The target is the alkaline shock family protein YloU from Micrococcales, possibly a single domain of it: MATTGKDPPLEVTEADTVAAAVLGCAGVARMHAGGIPPVATYLPGRRVAGVRLTDSAIEVAVVARPGVRVPTLDTEVRAALAPLARGRAVDVHVADIDMEG

The starting binder is a nanobody: QVQLQESGGGLVQAGGSLRLSCAASGRIFDILAMGWYRQAPGKERELVATIFVNGETIYADSVRGRFTIARDNAKNTVYLQMNSLNPEDTAVYYCNAILSDSDSDGYRAYWGQGTQVTVSS

Here is the predicted structure of the unmutated complex.
Amino acid sequence: MATTGKDPPLEVTEADTVAAAVLGCAGVARMHAGGIPPVATYLPGRRVAGVRLTDSAIEVAVVARPGVRVPTLDTEVRAALAPLARGRAVDVHVADIDMEG
Amino acid sequence: QVQLQESGGGLVQAGGSLRLSCAASGRIFDILAMGWYRQAPGKERELVATIFVNGETIYADSVRGRFTIARDNAKNTVYLQMNSLNPEDTAVYYCNAILSDSDSDGYRAYWGQGTQVTVSS
Repeated sequence: MATTGKDPPLEVTEADTVAAAVLGCAGVARMHAGGIPPVATYLPGRRVAGVRLTDSAIEVAVVARPGVRVPTLDTEVRAALAPLARGRAVDVHVADIDMEG
Repeated sequence: QVQLQESGGGLVQAGGSLRLSCAASGRIFDILAMGWYRQAPGKERELVATIFVNGETIYADSVRGRFTIARDNAKNTVYLQMNSLNPEDTAVYYCNAILSDSDSDGYRAYWGQGTQVTVSS
């Protein structure tokens, strides 16, 4: 495998950190990419789906795995985000349920 | 795609230390973050620590000051140094890697198979 040509590390934002923490939750299938307007953070040349950050809140939108109870997932996501919240409110949206397993 | 190989789990006395390792291979240049999560019987999987490709780290409050996550770039390996262990740290510890997918604005998570850590009193 040759060098990729993509050498510098990605510039990691707080939005990336939040997404990574949420994706660690067992009940989360993926970040939710849809909606009108989408919950997202827009960056140069890319976006972080399912994460919106303000001075007062961390907002996340997720797709739940099949069979996951919404209150359990909500608790799990809030626990994962607690180290990142720093006094902000955490708003968790279970926007969809993955029906394919 | 990424393959993750975990090692370092086992049985340790309370107050002791243990170092977990997670070696990544395959599509390692797309890895945004690697981390450790744990799940005790009857509980939900919880974050322990995450390290990002730029070196930034986050820790769960329950392990702050006792556990340290570090990355050895030469070996593409992430370590979790666990000090001052107590029985409440007993769990299966899972390594994960989060890859960015620049073509689709998505993320993809890969998980290791888990390694048992048991802390006896």

The site centers on a target helix running through Asp16, Ala20 and Gly24, flanked by a loop carrying Val12 and a strand carrying Arg47. The binder initially meets it with CDR1 Leu32, CDR2 Phe52 and Asn54, CDR3 Ile98, Asp105 and Tyr107, and framework Tyr37 and Trp111, among others. Numbering is sequential along each chain, with no antibody scheme.

All structures and binding changes here are computed, not measured. Every replacement is in the binder, and each variant is built on and compared with the incumbent, the best design so far.

Is the Phe52→Glu variant predicted to bind worse than the incumbent? Yes, worse. The CDR2 phenylalanine rests against target Val12, Thr17 and Ala20, while the variant has no reliable modelled pose. This largely nonpolar patch probably offers a carboxylate little in return for the water it must shed.

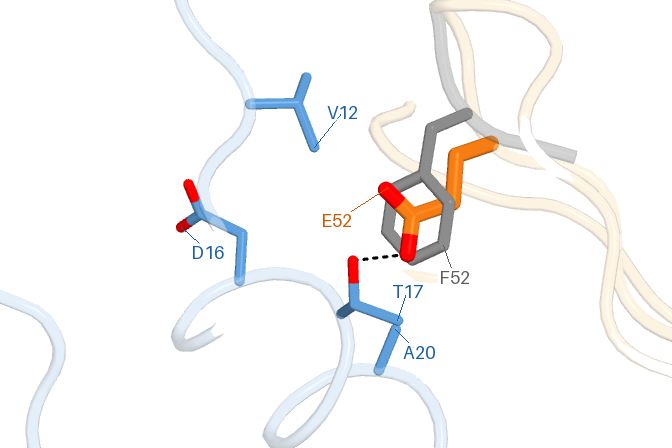
Phe52→Glu beside target Val12, Asp16, Thr17 and Ala20, with the old side chain gray, the new one orange and target residues blue. In every panel, a dashed line is a polar contact in that particular model; the text follows the consensus of the predictions, so the two can differ.

Do Phe52→Ile, Ile58→Val and Ile98→Met together enhance predicted binding? No, they reduce it. The original residues touch, respectively, the target's Val12 patch, Leu84, and Ala20 with Leu23. The variant cannot be placed with confidence. All the new side chains are hydrophobic, so shape seems to matter too, though no single replacement can be blamed.

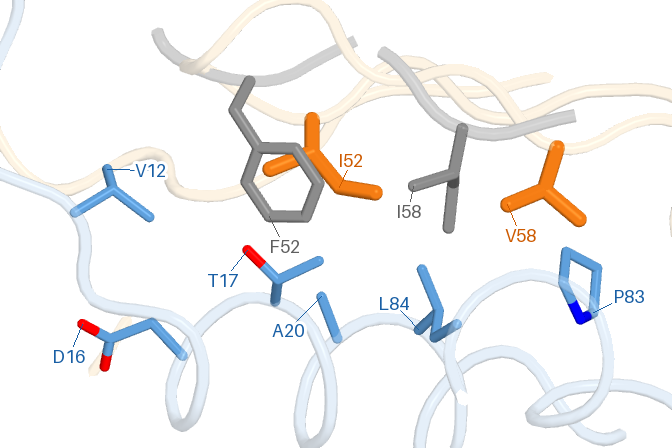
Phe52→Ile and Ile58→Val near target Val12, Thr17, Ala20 and Leu84.

True or false: the variant with Phe52→Lys, Ser100→Glu and Ser102→Asp is expected to bind about as well as the incumbent. False; it is expected to bind worse. Neither CDR3 serine has a lasting target contact, whereas Phe52 covers the nonpolar patch, and the new pose is uncertain. Losing the ring is a plausible cause, but the added acids may contribute.

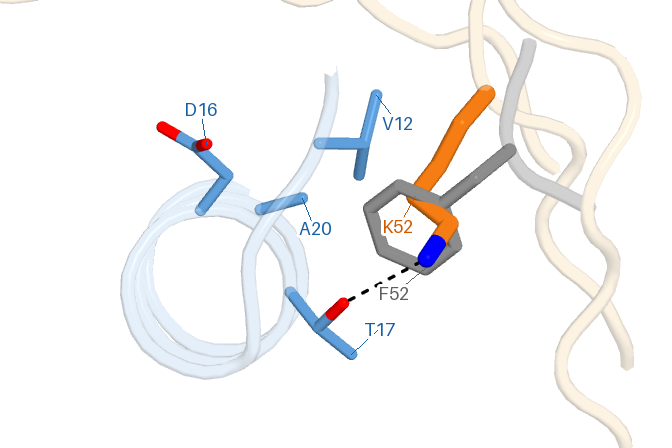
Phe52→Lys beside target Val12, Asp16, Thr17 and Ala20.

What is the predicted effect of Ile98→Leu, Asp105→Gly and Tyr107→Phe on binding? Negative. In the incumbent's CDR3, Ile98 lies against target Ala20 and Leu23, Asp105 forms a salt bridge with target Arg47, and Tyr107 hydrogen-bonds to target Asp16. Glycine has no charge and phenylalanine no hydroxyl, so both polar links are plausible losses. With no dependable pose and several replacements, the cause stays open.

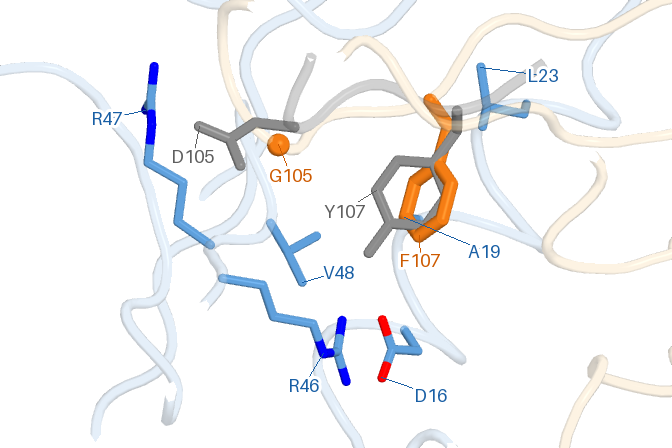
Tyr107→Phe and Asp105→Gly near target Asp16, Arg46, Arg47 and Val48.

Would Ser102→Glu be a step backward in predicted binding? No, more like standing still. The CDR3 serine makes no consistent contact, and the glutamate only grazes target Lys6. Opposite charges meeting so loosely probably gain little over their interactions with water. The starting design remains the incumbent.

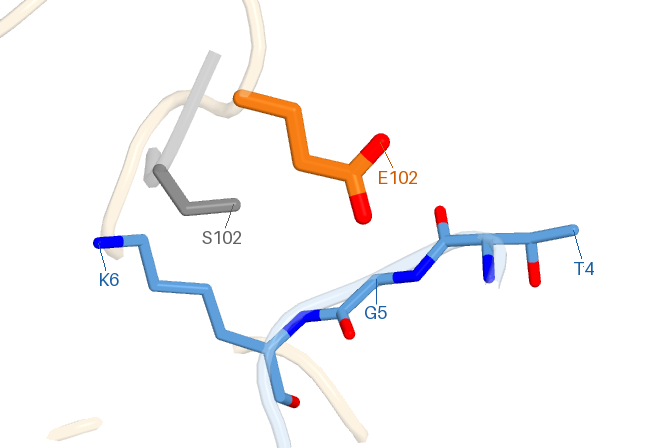
Ser102→Glu near target Thr4, Gly5 and Lys6.

Is the Asn54→Asp variant expected to bind worse than the incumbent? No, far better, and it becomes the incumbent. Both side chains sit against target Val12 from CDR2, so the local contact does not explain the gain. Elsewhere, binder Tyr107 acquires a hydrogen bond to target Arg46 and leaves Leu23, while binder Ile58 parts from target Leu84. Exchanging an amide for a similarly sized carboxylate may subtly change how the binder sits.

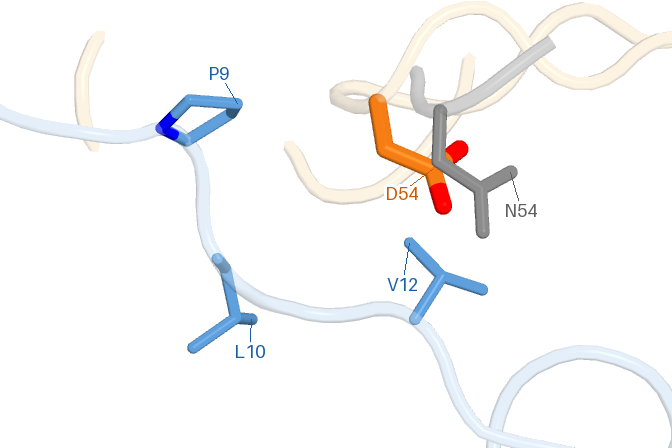
Asn54→Asp beside target Pro9, Leu10 and Val12.

Does Val53→Arg enhance binding in the prediction? No, it reduces it greatly. Old and new CDR2 residues alike just brush target Leu10 and Val12, and binder Tyr107 regains target Leu23. These contacts do not account for the drop. Perhaps a long, charged side chain fits poorly beside that nonpolar pair, or the loop needs valine's branched shape.

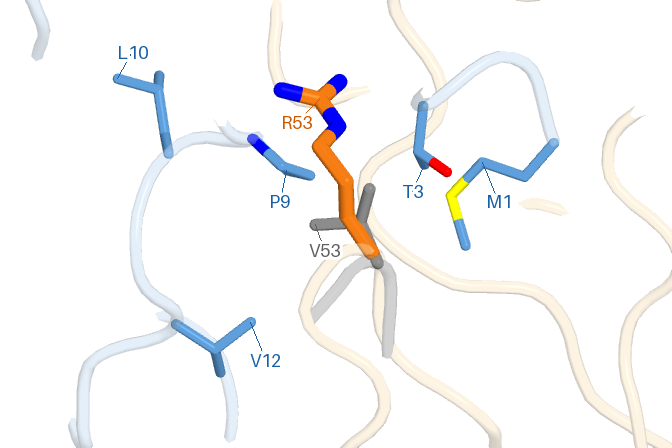
Val53→Arg near target Pro9, Leu10 and Val12.

True or false: the Arg108→Lys variant and the incumbent have about equal predicted binding. False; the variant's is far worse. In CDR3, Arg108 lies against target Arg30 despite their like charges. Lysine loses this contact, while binder Tyr107 returns to target Leu23. The flat guanidinium groups of arginines can stack, which lysine's amine cannot imitate, and that may be why preserving the charge is not enough.

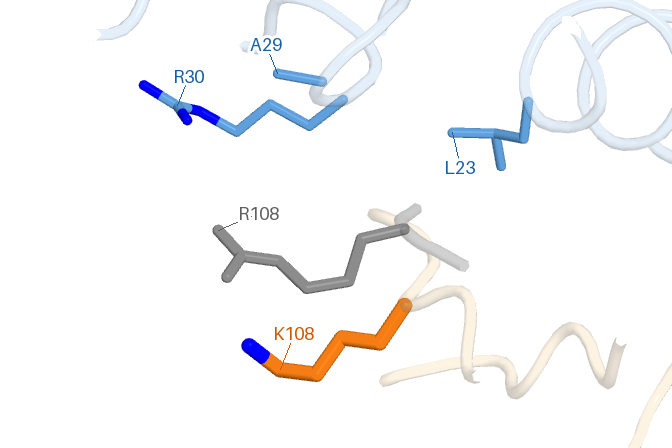
Arg108→Lys near target Leu23, Ala29 and Arg30.

What, does Glu56→Arg do to modelled binding? Improves it, and the replacement is carried forward alongside Asp54. The CDR2 glutamate has no stable partner on the target, whereas arginine hydrogen-bonds to the backbone of target Val12. Its reach and hydrogen-bond donors plausibly help secure the loop already touched by binder Phe52 and Asp54.

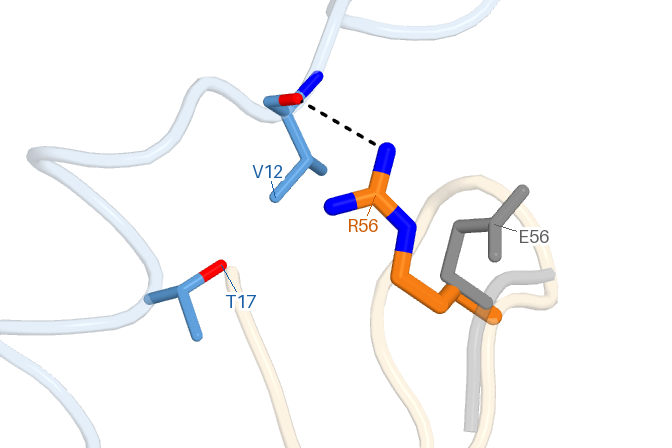
Glu56→Arg near target Val12 and Thr17.

With Arg56 in place, would Val53→Arg be a step backward? Yes, predicted binding worsens sharply. Val53 now sits against target Leu10, and the arginine variant has no trustworthy pose. The same result in both backgrounds supports the inference that this position suits a compact, nonpolar residue.

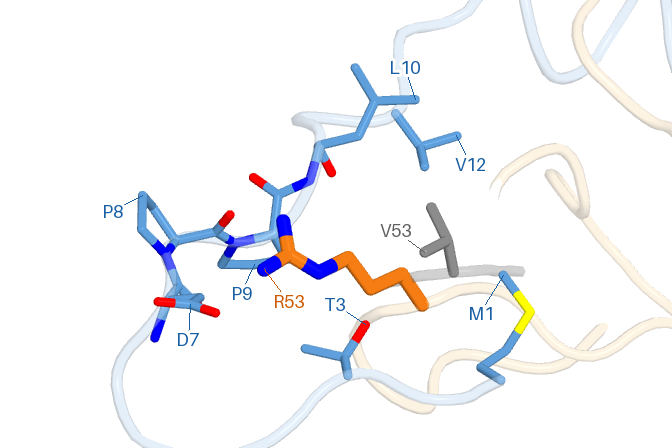
Val53→Arg near target Pro9, Leu10 and Val12, with the variant laid onto the earlier design's pose.

Is the variant with Arg56→Lys, Ile98→Leu and Tyr107→Ile predicted to bind worse than the incumbent? Yes, far worse. The pose shifts, and none of the new residues keeps a steady hold. Gone are the bond from position 56 to target Val12 and the packing of position 98 on target Ala20 and Leu23. So are Tyr107's hydrogen bonds to target Asp16 and Arg46, its packing on Ala19 and Val48, and its backbone pairing with Met31. Tyrosine has the most to lose, but its share is not isolated.

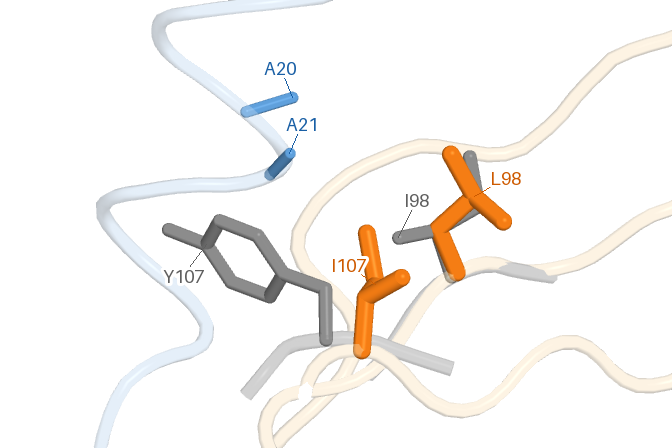
Tyr107→Ile and Ile98→Leu near target Ala20 and Ala21, with the old binder laid onto the new pose.

Do Phe29→Gly, Ser100→Phe and Ser102→Pro together enhance computed binding? Yes, they do, and this variant takes over as incumbent. None of these positions, the first in CDR1 and the others in CDR3, steadily touches the target before or after. However, binder Ala109 gains packing on target Leu23, while Tyr107 stops packing on target Asp16. Glycine loosens a backbone and proline restricts it, so altered loop shapes may be responsible. The credit belongs to the set.

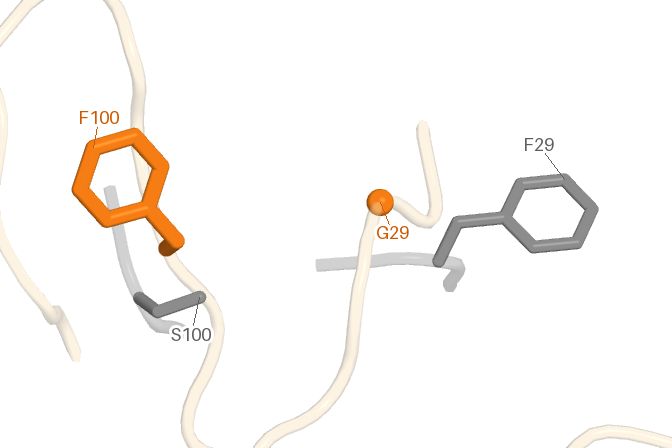
Phe29→Gly and Ser100→Phe, with the old binder laid onto the new pose and no target residue close enough to be drawn.

True or false: Leu32→Arg, Asp54→Gly and Arg56→Asp together leave predicted binding about the same. False; it is far worse. In CDR1, leucine's contact with target Asp16 gives way to an arginine near the like-charged target Arg46. Gly54 loses target Val12, although Asp56 still bonds to that residue's backbone and also touches target Glu11. The pose moves, taking binder Phe52 off target Thr17 and Ala20 and Val53 off Leu10. New contacts from binder Tyr37, Phe52 and Ile58 apparently do not compensate. Repulsion and lost packing are both possible causes.

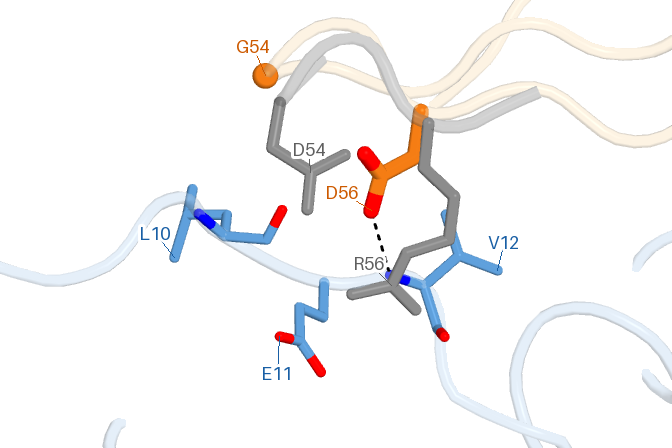
Arg56→Asp and Asp54→Gly near target Leu10, Glu11 and Val12, with the old binder laid onto the new pose.

How does Asp54→Lys affect predicted binding? Negatively, and by a wide margin. Aspartate nestles against target Val12, while lysine only skims Leu10 and Glu11, and binder Leu32 picks up target Leu10. The greater length, the reversed charge or both may unsettle this part of CDR2.

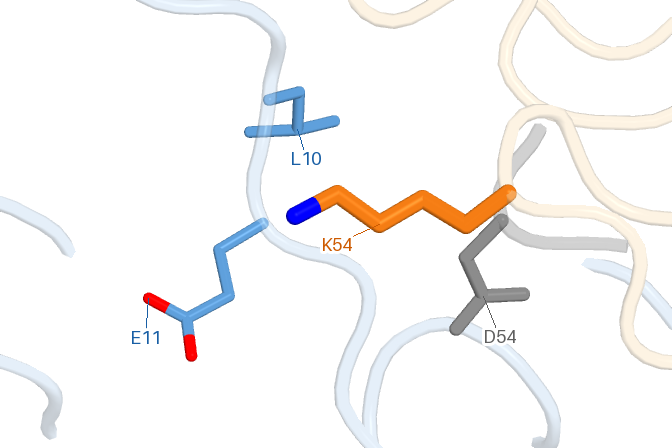
Asp54→Lys near target Leu10 and Glu11, with the old binder laid onto the new pose.

Would Asp54→Ser be a step backward? Yes, expected binding worsens, though less than with lysine. Packing on target Val12 dwindles to a light touch on Leu10 and Val12. Serine may be too short, but asparagine makes that contact and still trails aspartate, so size and negative charge probably both count.

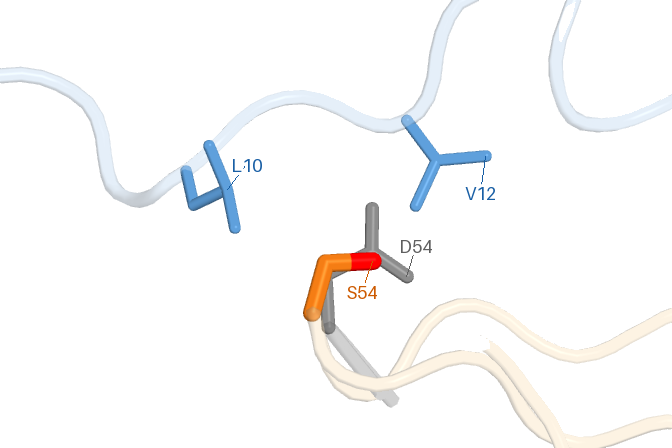
Asp54→Ser beside target Leu10 and Val12.

Is the Leu32→Val variant modelled to bind worse than the incumbent? Yes, much worse. The shorter CDR1 side chain leaves target Asp16 for Leu10. Binder Arg108 loses target Arg30, even as Asp105 adds packing on target Arg47 and Tyr107 on Asp16 and Leu23. Leucine's extra reach may help seat the binder so that more distant contacts can form.

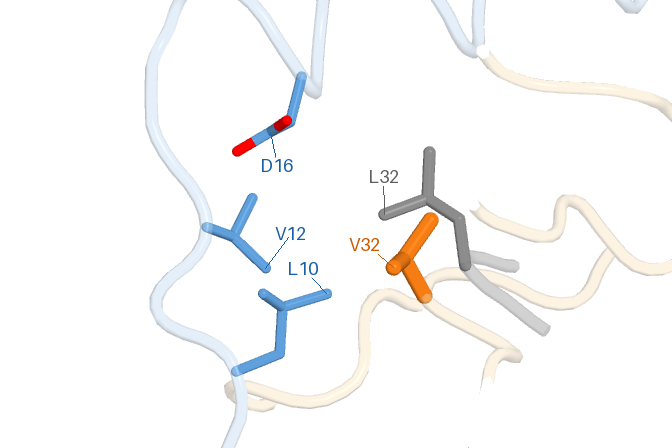
Leu32→Val near target Leu10, Val12 and Asp16.

The best design overall carries Phe29→Gly, Asn54→Asp, Glu56→Arg, Ser100→Phe and Ser102→Pro. It has a confidently modelled interface and is predicted to bind far better than the starting nanobody: QVQLQESGGGLVQAGGSLRLSCAASGRIGDILAMGWYRQAPGKERELVATIFVDGRTIYADSVRGRFTIARDNAKNTVYLQMNSLNPEDTAVYYCNAILFDPDSDGYRAYWGQGTQVTVSS

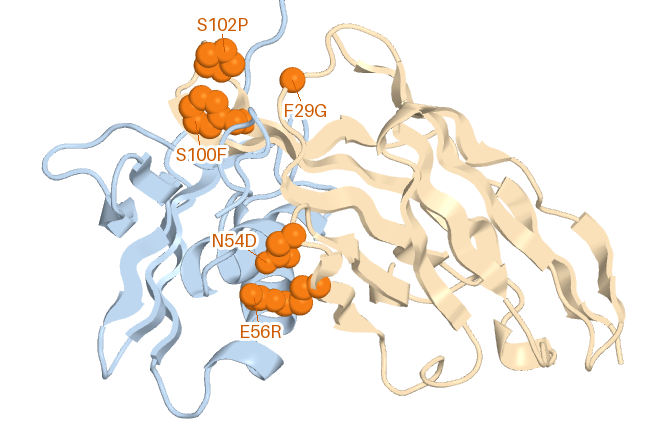
The whole final complex, with the target pale blue, the binder pale orange and side chains that differ from the start shown as orange spheres.

The predictions favor a binder that covers this target's helix with well-fitting, mostly hydrophobic side chains: Leu32 on target Asp16, the Phe52 ring on Val12, Thr17 and Ala20, Ile98 and Ala109 on Leu23, and Tyr37 and Trp111 on Gly24. At the target's Leu10 and Val12 loop, they favor a compact nonpolar residue at binder position 53, aspartate at 54 and arginine at 56.

Along the target's strands, the favored CDR3 offers an acid at 105 for Arg47, a tyrosine at 107 that hydrogen-bonds to Asp16 and Arg46, an arginine at 108 against Arg30, and backbone pairing with Ala29 and Met31. Support for binder positions 98, 105 and 107 comes only from modelled contacts and combined replacements, and positions 37, 109 and 111 are never varied. Gly29, Phe100 and Pro102 are best kept as a set.

The predictions argue against glutamate at binder position 52, arginine at 53, and lysine or serine at 54. They also warn against assuming that a conservative replacement is harmless, since Leu32→Val and Arg108→Lys each cost a great deal of predicted binding.